A tryptophan lies at one edge of this site on the Escherichia coli antirestriction protein KlcA. It borders a largely nonpolar helical surface, which leads past a short loop to a row of aspartates. The binder is an antibody Fv.

Target sequence: MNTQDQPVTASLVAEAQRLDFLPTYFGPRLMMRGEALVYAWLRRLCERYNGAYWHYYTLSDGGFYLAPDLAERLEIEVDGNGFRGELSADAAGIVATLFALGQLAAEIAGTDAADALIDRYHFLRGFAAGHPEAAAIYRAID

Starting design: VH: QVQLVQSGAEVKKPGASVKVSCKAFGYDFDYYVIHWVRQAPGQGLEWVGWIFPPLGLTNYAQKFQGRVTMTRDTSISTAYMELSRLRSDDTAVYYCARAGSRRDPFAIWGQGTMVTVSS VL: DIQMTQSPSSVSASVGDRVTIACRASESIENELNWYQQRPGKAPQLLIYAASKLQSGVPSRFSGSGSGTDFTLTINSLQPEDFATYYCQQYYSGSWTFGGGTKLEIK

Here is the predicted structure of the unmutated complex.
């Protein structure tokens, strides 16, 4: 359902439901690589990032993202488009998840699993428009 | 209706670079990966790499790493492949291709761009 | 990378013959295999995806079978337009790899 009249909302995944999150959104074939790519992308984007606990978020339109549980703002640098700026950990997680989704989908392009990941990418990208840091997020993924 | 249209043939000298364009028509460019594949005369098909247009993310076959650059301009639904430091064995037809999907099961190849490298 | 081995490299056959072309992957690719036909001077055209599913507009004399590592393209009752080169291609990995091709020639 496209609910353009209703805002897309994010919900934190409770501890009891965490085990189902990655298989649900990445699928069982891709969940290990998908998770690894999210972490690797944040490490690539943020020199000082050295691991964290990660929160999982579901979106009401079927999107999702992961974000590190960090209080400090993260300095993000994107080599491909020249973006350099500070983002909250939540916004940095969205950016890392978008890059991971795009990369993973492209690695298996033409499969049903890739089609699902591309849809998740566009749902998350759409969610970012309502984020307080939308301008920075969009510059980072441009 | 749905098609990929490539730039015209190129003749280059060794050491030069070539940039081939691939313009998409009739579908949402941001929803599909573009692959580049080449074929030397009388030879088989060889994968060069892919680009994911929304992010400009790329992955290149190892033999082309350091010599190939893939870019895109999403405002005109166009992908580009640039190959530098050309050699005679880069003489080939270069294709862009989009895989099929459940959304659009028709797989699409561009018409090909002949690149001839001669001294 | 996933290696694709295609055999035979060429086949000489007559109109009306049945031809079988084999493709083997170096590791399981489930059913994520394409078959292409390429006529001289033309771009490859998809015949079969998911190992066995006919692309829209492809004649029913073409069929594909197999899963895992061993795959077959079969052409029943060859027509003059079928004399071309055929390639298998895995898309299990986005680092696409192709079989070496099978040139189907008129006897």
């Amino acid at each position: 359902m496209n609910t353009q009249d209703q805002p897309v909302t994010a919900s934190l995944v409770a501890e009891a439901q965490r085990l189902d999150f990655l298989p649900t959104y990445f699928g069982p074939r891709l969940m290990m690589r998908g998770e690894a790519l999210v972490y690797a992308w944040l490490r690539r984007l943020c020199e000082r990032y050295n691991g964290a606990y990660w929160h999982y978020y579901t979106l009401s339109d079927g999107g999702f993202y992961l974000a590190p549980d960090l209080a400090e703002r993260l300095e993000i640098e994107v080599d491909g488009n020249g973006f350099r700026g500070e983002l909250s950990a939540d916004a940095a997680g969205i950016v890392a998840t978008l890059f991971a989704l795009g990369q993973l989908a492209a690695e298996i392009a033409g499969t049903d699993a890739a089609d699902a990941l591309i849809d998740r990418y566009h749902f998350l990208r759409g969610f970012a428009a309502g984020h307080p840091e939308a301008a920075a997020i969009y510059r980072a993924i441009d | 209706q749905v098609q990929l249209v490539q730039s015209g043939a190129e003749v280059k000298k060794p050491g030069a670079s070539v940039k081939v364009s691939c313009k998409a028509f009739g579908y949402d460019f941001d929803y599909y990966v573009i692959h580049w594949v080449r074929q030397a005369p009388g030879q088989g098909l060889e994968w060069v790499g892919w680009i994911f247009p929304p992010l400009g993310l790329t992955n290149y076959a190892q033999k082309f790493q350091g010599r190939v650059t893939m870019t895109r301009d999403t405002s005109i639904s166009t992908a580009y492949m640039e190959l530098s430091r050309l050699r005679s064995d880069d003489t080939a037809v270069y294709y862009c291709a989009r895989a099929g999907s459940r959304r659009d099961p028709f797989a699409i190849w561009g018409q090909g761009t002949m690149v001839t490298v001669s001294s | 990378d996933i290696q694709m081995t295609q055999s035979p490299s060429s086949v000489s056959a007559s109109v009306g013959d049945r031809v079988t072309i084999a493709c083997r992957a170096s590791e399981s690719i489930e059913n994520e295999l394409n078959w292409y036909q390429q006529r001289p001077g033309k771009a490859p055209q998809l015949l079969i995806y998911a190992a066995s599913k006919l692309q829209s507009g492809v004649p029913s004399r073409f069929s594909g079978s197999g899963s895992g590592t061993d795959f077959t393209l079969t052409i029943n009752s060859l027509q003059p337009e079928d004399f071309a080169t055929y390639y298998c291609q895995q898309y299990y990995s986005g680092s696409w790899t192709f079989g070496g091709g099978t040139k189907l020639e008129i006897k």

Nothing here is measured in a lab: every structure and every effect is a computer prediction. Numbering runs sequentially along each chain, not by an antibody scheme. Binder residues carry VH or VL, and residues without either belong to the target.

At the start, CDR-H2 covers the surface around W41, F99 and Y121, CDR-H1 meets I118 and H122, and CDR-H3 arginines pair with D112 and D119. VL lies along E107, G110 and T111. Each mutant is made from the running best and compared with it.

What does VL Y92D do in CDR-L3? It is expected to reduce affinity sharply. The tyrosine only grazes R29, E107 and I108, yet with aspartate the antibody cannot be placed reliably. A negative charge near E107 may be unwelcome, though such light contacts hardly explain so large an effect.

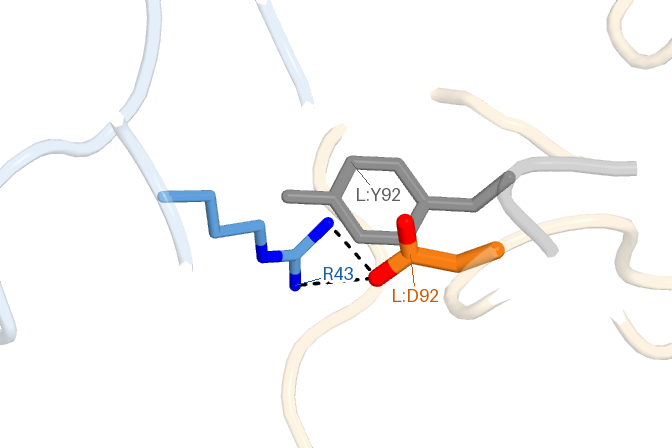
VL Y92D, with the old binder laid onto the new pose, shows the old side chain in gray, the new in orange and target R43 in blue. Dashes in these pictures mark polar contacts in a single prediction; the discussion ignores those that don't recur across predictions.

How does VH L57A + R102S fare? Predicted affinity falls steeply, and no dependable complex emerges. In CDR-H2, VH L57 rests against W41, F99, G102 and Q103, while VH R102 in CDR-H3 forms a salt bridge with D112. Shorter side chains plausibly forfeit both nonpolar cover and charge pairing, but their shares cannot be separated.

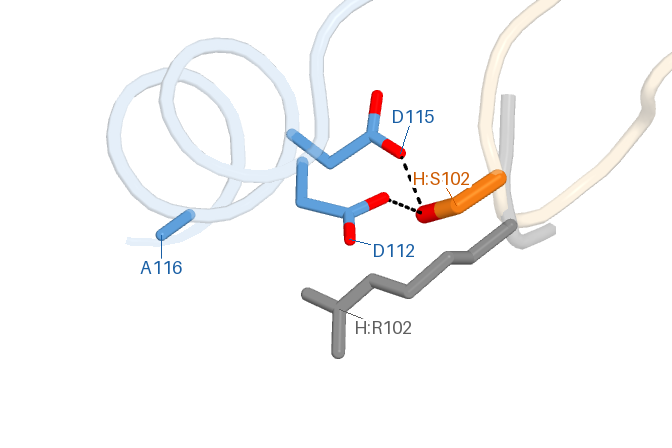
VH R102S is shown with D112, D115 and A116.

What follows from VH Y31V + P54W? A large loss of affinity is expected. The CDR-H1 tyrosine lies against I118 and H122, and the CDR-H2 proline against Y121, whereas the mutant's placement is uncertain. Valine may be too short, tryptophan too bulky, or both.

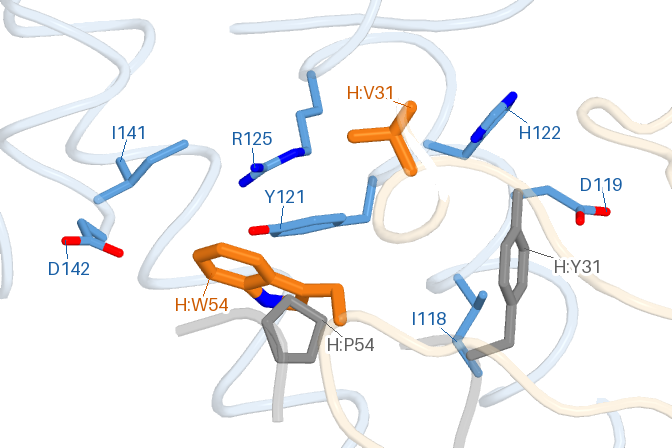
VH Y31V + P54W appears with I118, Y121 and H122.

What about VH L55F + R103Y? Predicted affinity is essentially unchanged, so neither replacement is kept. Phenylalanine covers F99, Y121 and I141 as leucine does, and tyrosine turns the salt bridge with D119 into a hydrogen bond. These similar contacts may explain the tie, although VH F52 and VH P54 leave Y121 and VH D30 loses its bond to H122.

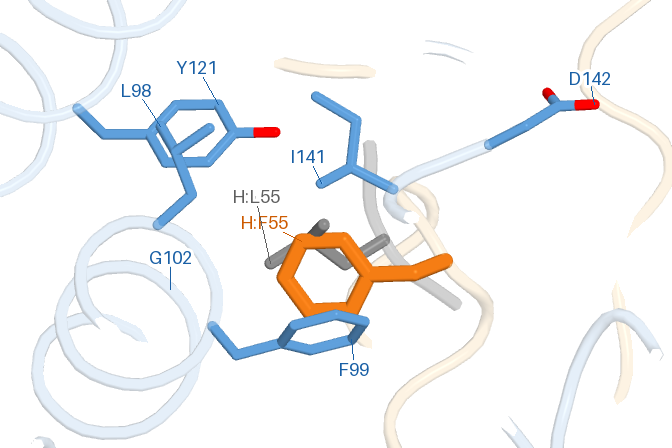
VH L55F sits among F99, Y121 and I141.

How does the interface take VH Y31T + L55G? The pair is expected to reduce affinity greatly, leaving no trustworthy binding arrangement. Threonine lacks the ring that meets I118 and H122, and glycine has no side chain to offer F99, Y121 and I141. Either loss could be responsible.

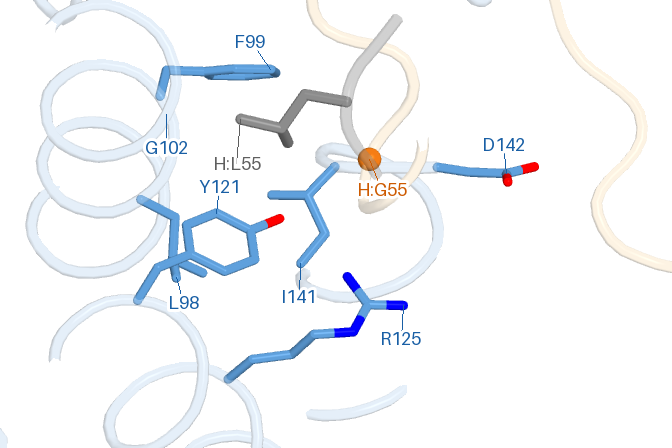
VH L55G is drawn with F99, Y121 and I141.

What happens with VH Y31R + VL E32D? Expected affinity stays about level, and the starting design remains the running best. Arginine keeps contact with I118 and gives up H122 for a salt bridge with D119, while the shorter CDR-L1 aspartate only brushes T111. Nearby gains and losses may cancel: VH G100 gains a backbone bond to G110, for example, as VH D30 loses its own to H122.

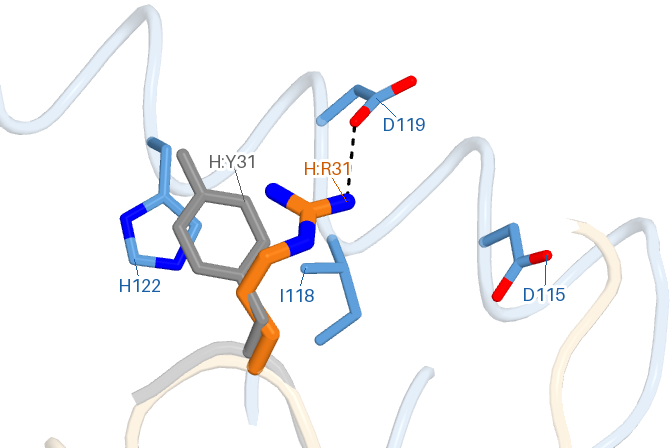
VH Y31R is shown beside I118, D119 and H122.

Where does VH P54V + A99R lead? Modelled affinity drops far, and the complex becomes uncertain. The proline contacts Y121, and the small CDR-H3 alanine sits against A109. Arginine might crowd the target loop, or losing proline might reshape CDR-H2.

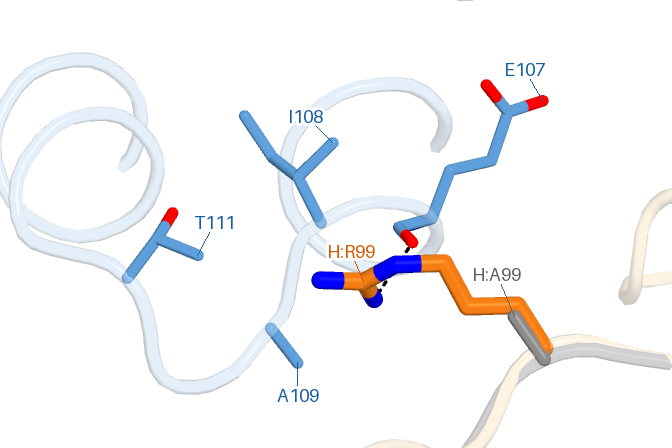
VH A99R appears with E107, I108, A109 and T111, with the old binder laid onto the new pose.

What does VH Y31T do alone? It is expected to reduce affinity severely, with no reliable placement, so this replacement suffices without VH L55G. Tyrosine and arginine both reach I118, which suggests that this position needs more length than threonine or valine offers.

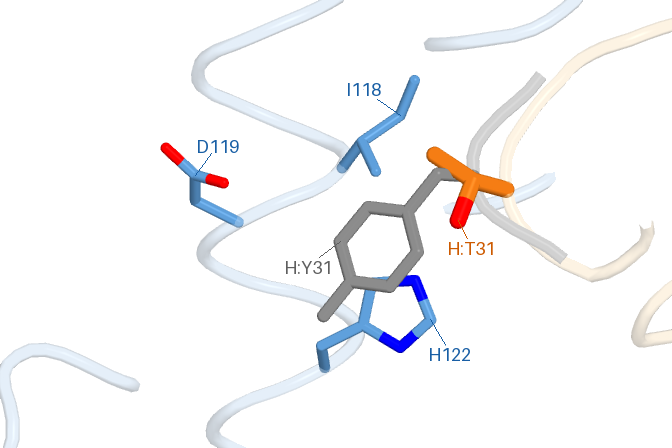
VH Y31T is drawn with I118, D119 and H122.

How does VL E32Y fare? It is expected to enhance affinity greatly and becomes the running best. Both side chains lie against T111, so no new partner accounts for the gain. A neutral ring may cover the threonine better than glutamate, while removing a negative charge near D112.

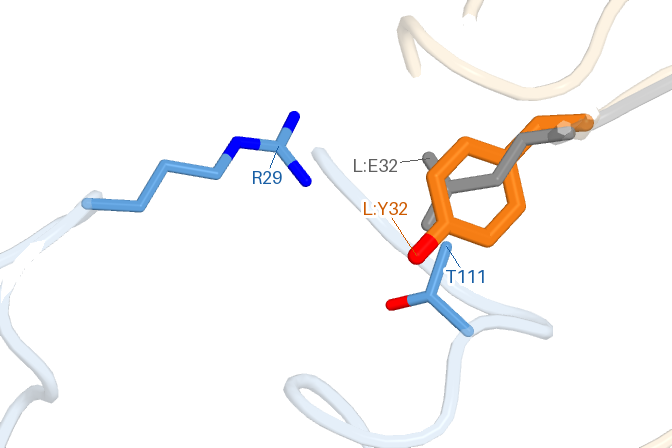
VL E32Y is shown with R29 and T111.

What comes of VH D30R + R103N? Little change in affinity is predicted, and the pair is set aside. VH position 30 bonds to H122 through its backbone, which arginine preserves. Asparagine lets go of D119, but VH R102 takes up that salt bridge, perhaps compensating.

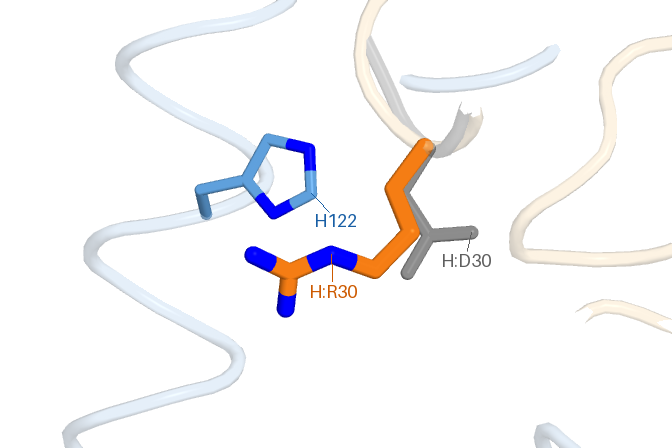
VH D30R appears next to H122.

What is the effect of VL Y92L + S95R? A slight gain in affinity is expected, and both CDR-L3 replacements are carried forward. Leucine trades the tyrosine's contact with R29 for glancing contact with E107, I108 and T111. Neither serine nor arginine at VL position 95 engages the target steadily, and the contacts leave the gain unexplained.

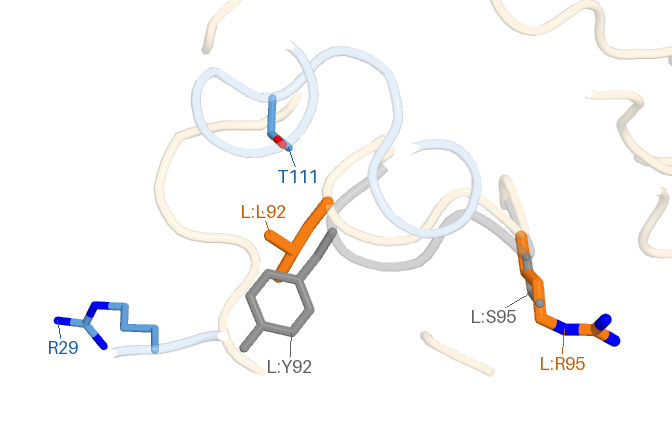
VL Y92L + S95R is drawn with R29 and T111.

What about VL Y32L + L92Y? This mutant is expected to reduce affinity heavily and cannot be positioned with confidence. It removes the ring lying on T111 and restores tyrosine where leucine skims the target. The result fits a preference for a ring at VL position 32, though it does not isolate that replacement.

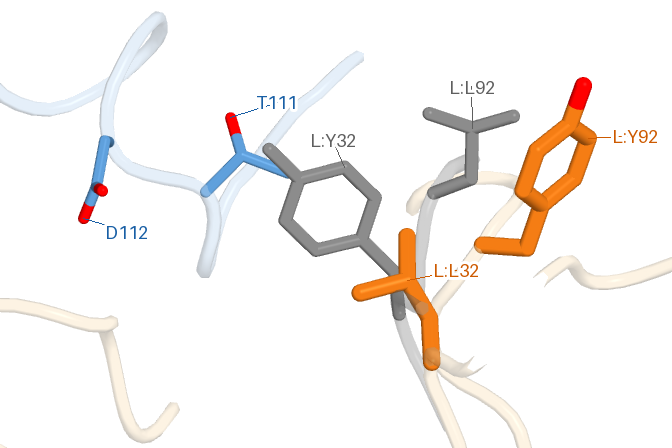
VL Y32L + L92Y is shown near T111 and D112.

What does VH F106E do in CDR-H3? Predicted affinity holds steady, and the running best stands. Neither side chain has a lasting target contact. The neighbouring arginines rearrange, with VH R102 gaining salt bridges to D115 and D119 as VH R103 releases D119.

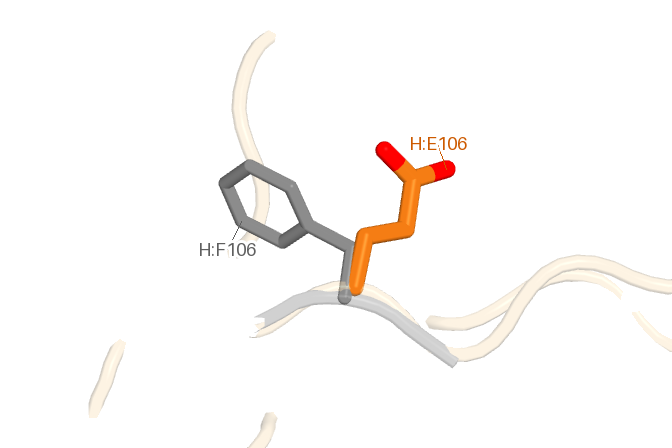
VH F106E is shown with no target residue close enough to draw.

How does CDR-H2 take VH W50F + L57N? Affinity is predicted to fall a long way, with no convincing complex. The tryptophan spans A106 and E107, and the leucine meets W41, F99 and Q103. A smaller ring may cover less, and a polar amide may suit the aromatic patch poorly, but neither is tested alone.

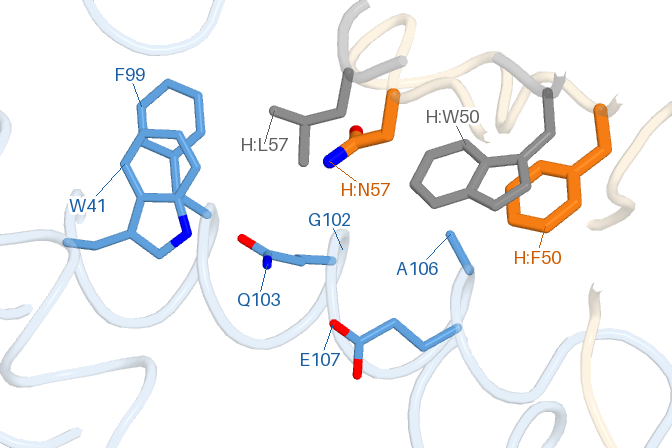
VH W50F + L57N appears with W41, F99, Q103, A106 and E107.

What follows from VH A99E + S101N? The pair is expected to enhance affinity and joins the running best. Glutamate keeps alanine's contact with A109 and extends to G110, while asparagine, like serine, only grazes D115. VL Y32 also gains a hydrogen bond to the D112 backbone. A closer fit around the target loop may be the reason, though neither replacement can claim it alone.

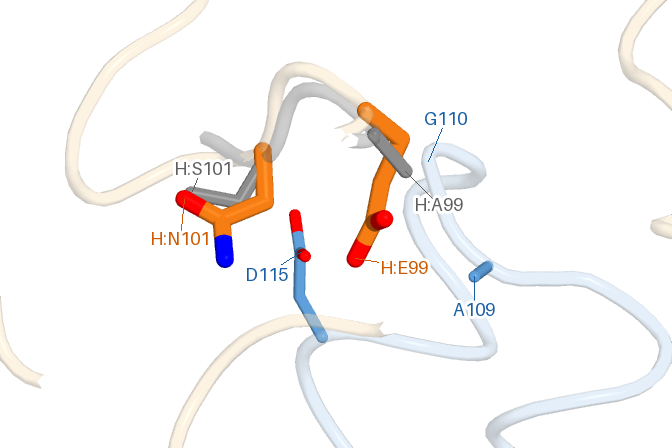
VH A99E + S101N is drawn with A109, G110 and D115.

And VH E99D + N101S? This pair is expected to reduce affinity. Aspartate, one carbon shorter, scarcely reaches A109 and G110, and serine remains marginal at D115. VL Y32 loses its bond to D112, and VL E30 its salt bridge with R29. Since charge is unchanged, reach may matter, but the two replacements are again entangled.

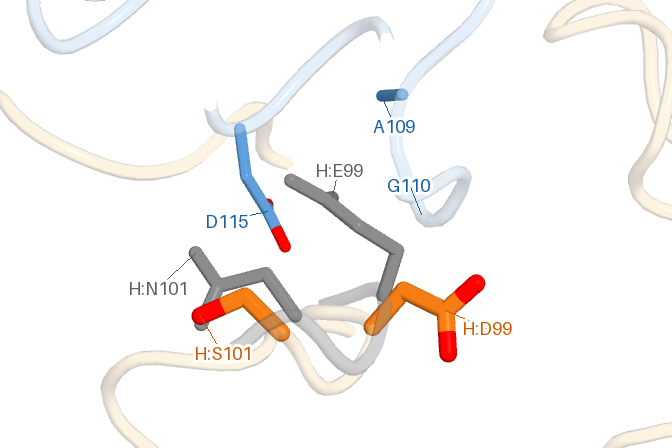
VH E99D + N101S is shown with A109, G110 and D115.

What happens with VH D30E? No appreciable shift in affinity is expected, and it is not kept. The backbone bond to H122 survives, as it does with arginine, suggesting that the side chain matters little. Elsewhere, VH P54 gains a backbone bond to R125 and VH R102 pairs with D112, while VH R103 parts from D119.

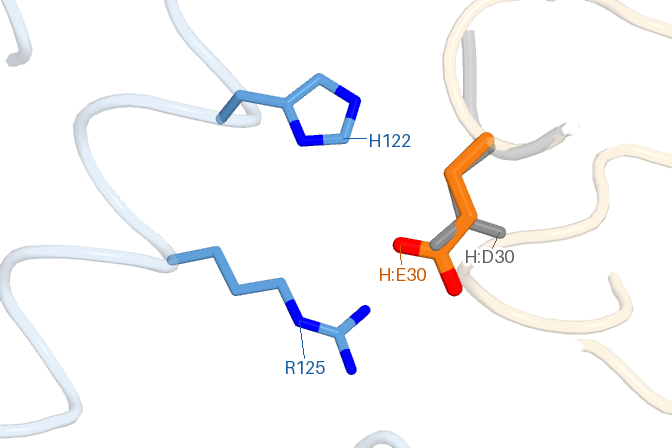
VH D30E appears beside H122 and R125.

How does VH G100T fare in CDR-H3? It leaves predicted affinity much the same, so glycine stays. Both residues merely brush G110. New bonds from VH N101 and VH R102 to D115 may offset the lost bond between VL Y32 and D112.

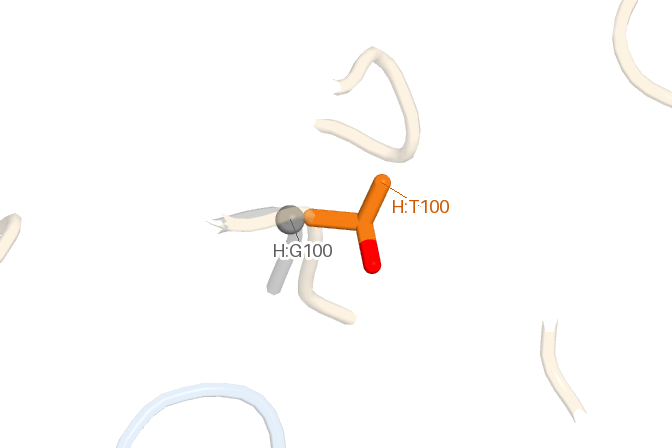
VH G100T is shown without target residues, none being near enough.

What comes of VH N101Y + VL Y91M? Lower affinity is expected, and the pair is dropped. The new tyrosine lies against D115 and I118 and hydrogen-bonds to D119 and the D115 backbone. However, methionine only skims the loop where VL Y91 rests on G110, VH E99 also loses G110, and VL E30 releases R29. Loosening at the loop may outweigh the added helix contacts.

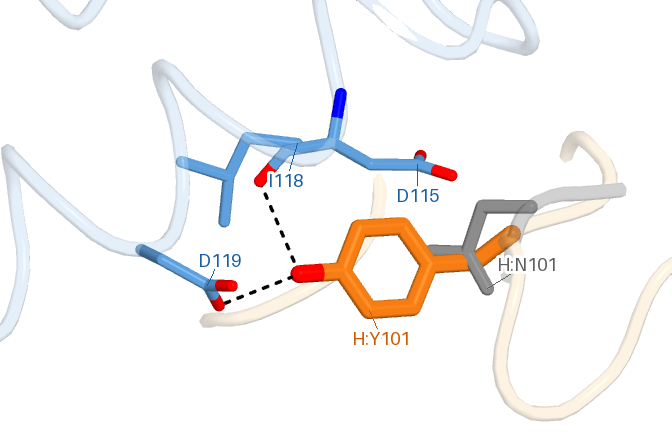
VH N101Y is drawn with D115, I118 and D119.

The best design overall carries VH A99E + S101N and VL E32Y + Y92L + S95R. Its interface is confidently modelled, and its expected affinity is far above that of the start.

Final design: VH: QVQLVQSGAEVKKPGASVKVSCKAFGYDFDYYVIHWVRQAPGQGLEWVGWIFPPLGLTNYAQKFQGRVTMTRDTSISTAYMELSRLRSDDTAVYYCAREGNRRDPFAIWGQGTMVTVSS VL: DIQMTQSPSSVSASVGDRVTIACRASESIENYLNWYQQRPGKAPQLLIYAASKLQSGVPSRFSGSGSGTDFTLTINSLQPEDFATYYCQQYLSGRWTFGGGTKLEIK

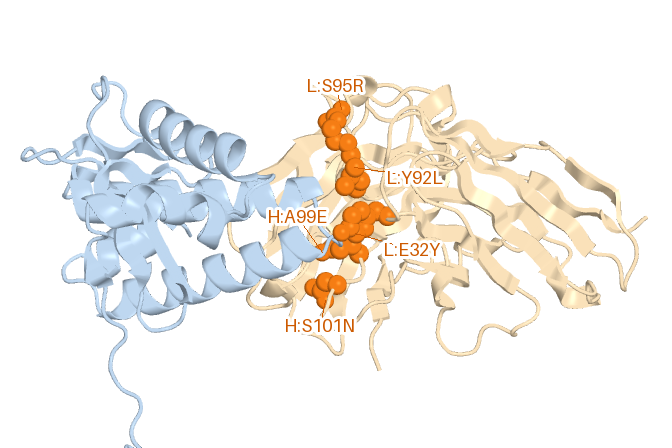
The whole final complex shows the target in pale blue, the binder in pale orange and side chains that differ from the start as orange spheres.

On the helices, the predictions favor nonpolar cover: VH W50 and VH F52 around A106, VH P54 on Y121, leucine or possibly phenylalanine at VH position 55 against F99 and I141, and VH L57 against W41. VH position 31 appears to need a side chain long enough to reach I118. At the target loop, they favor tyrosine at VL position 32 over T111, the clearest single gain, accompanied by VH E99 and VL Y91 on G110 and a backbone bond from VL G94 to E107. VH R102 and VH R103 complement the aspartates, though their exact pairings can shift.

The predictions argue directly against threonine at VH position 31 and aspartate at VL position 92. Less certainly, because the evidence comes from paired replacements, they disfavor small or polar residues in place of the CDR-H2 leucines, replacing VH P54, arginine or aspartate at VH position 99, and removing the VL rings that lie against the target loop.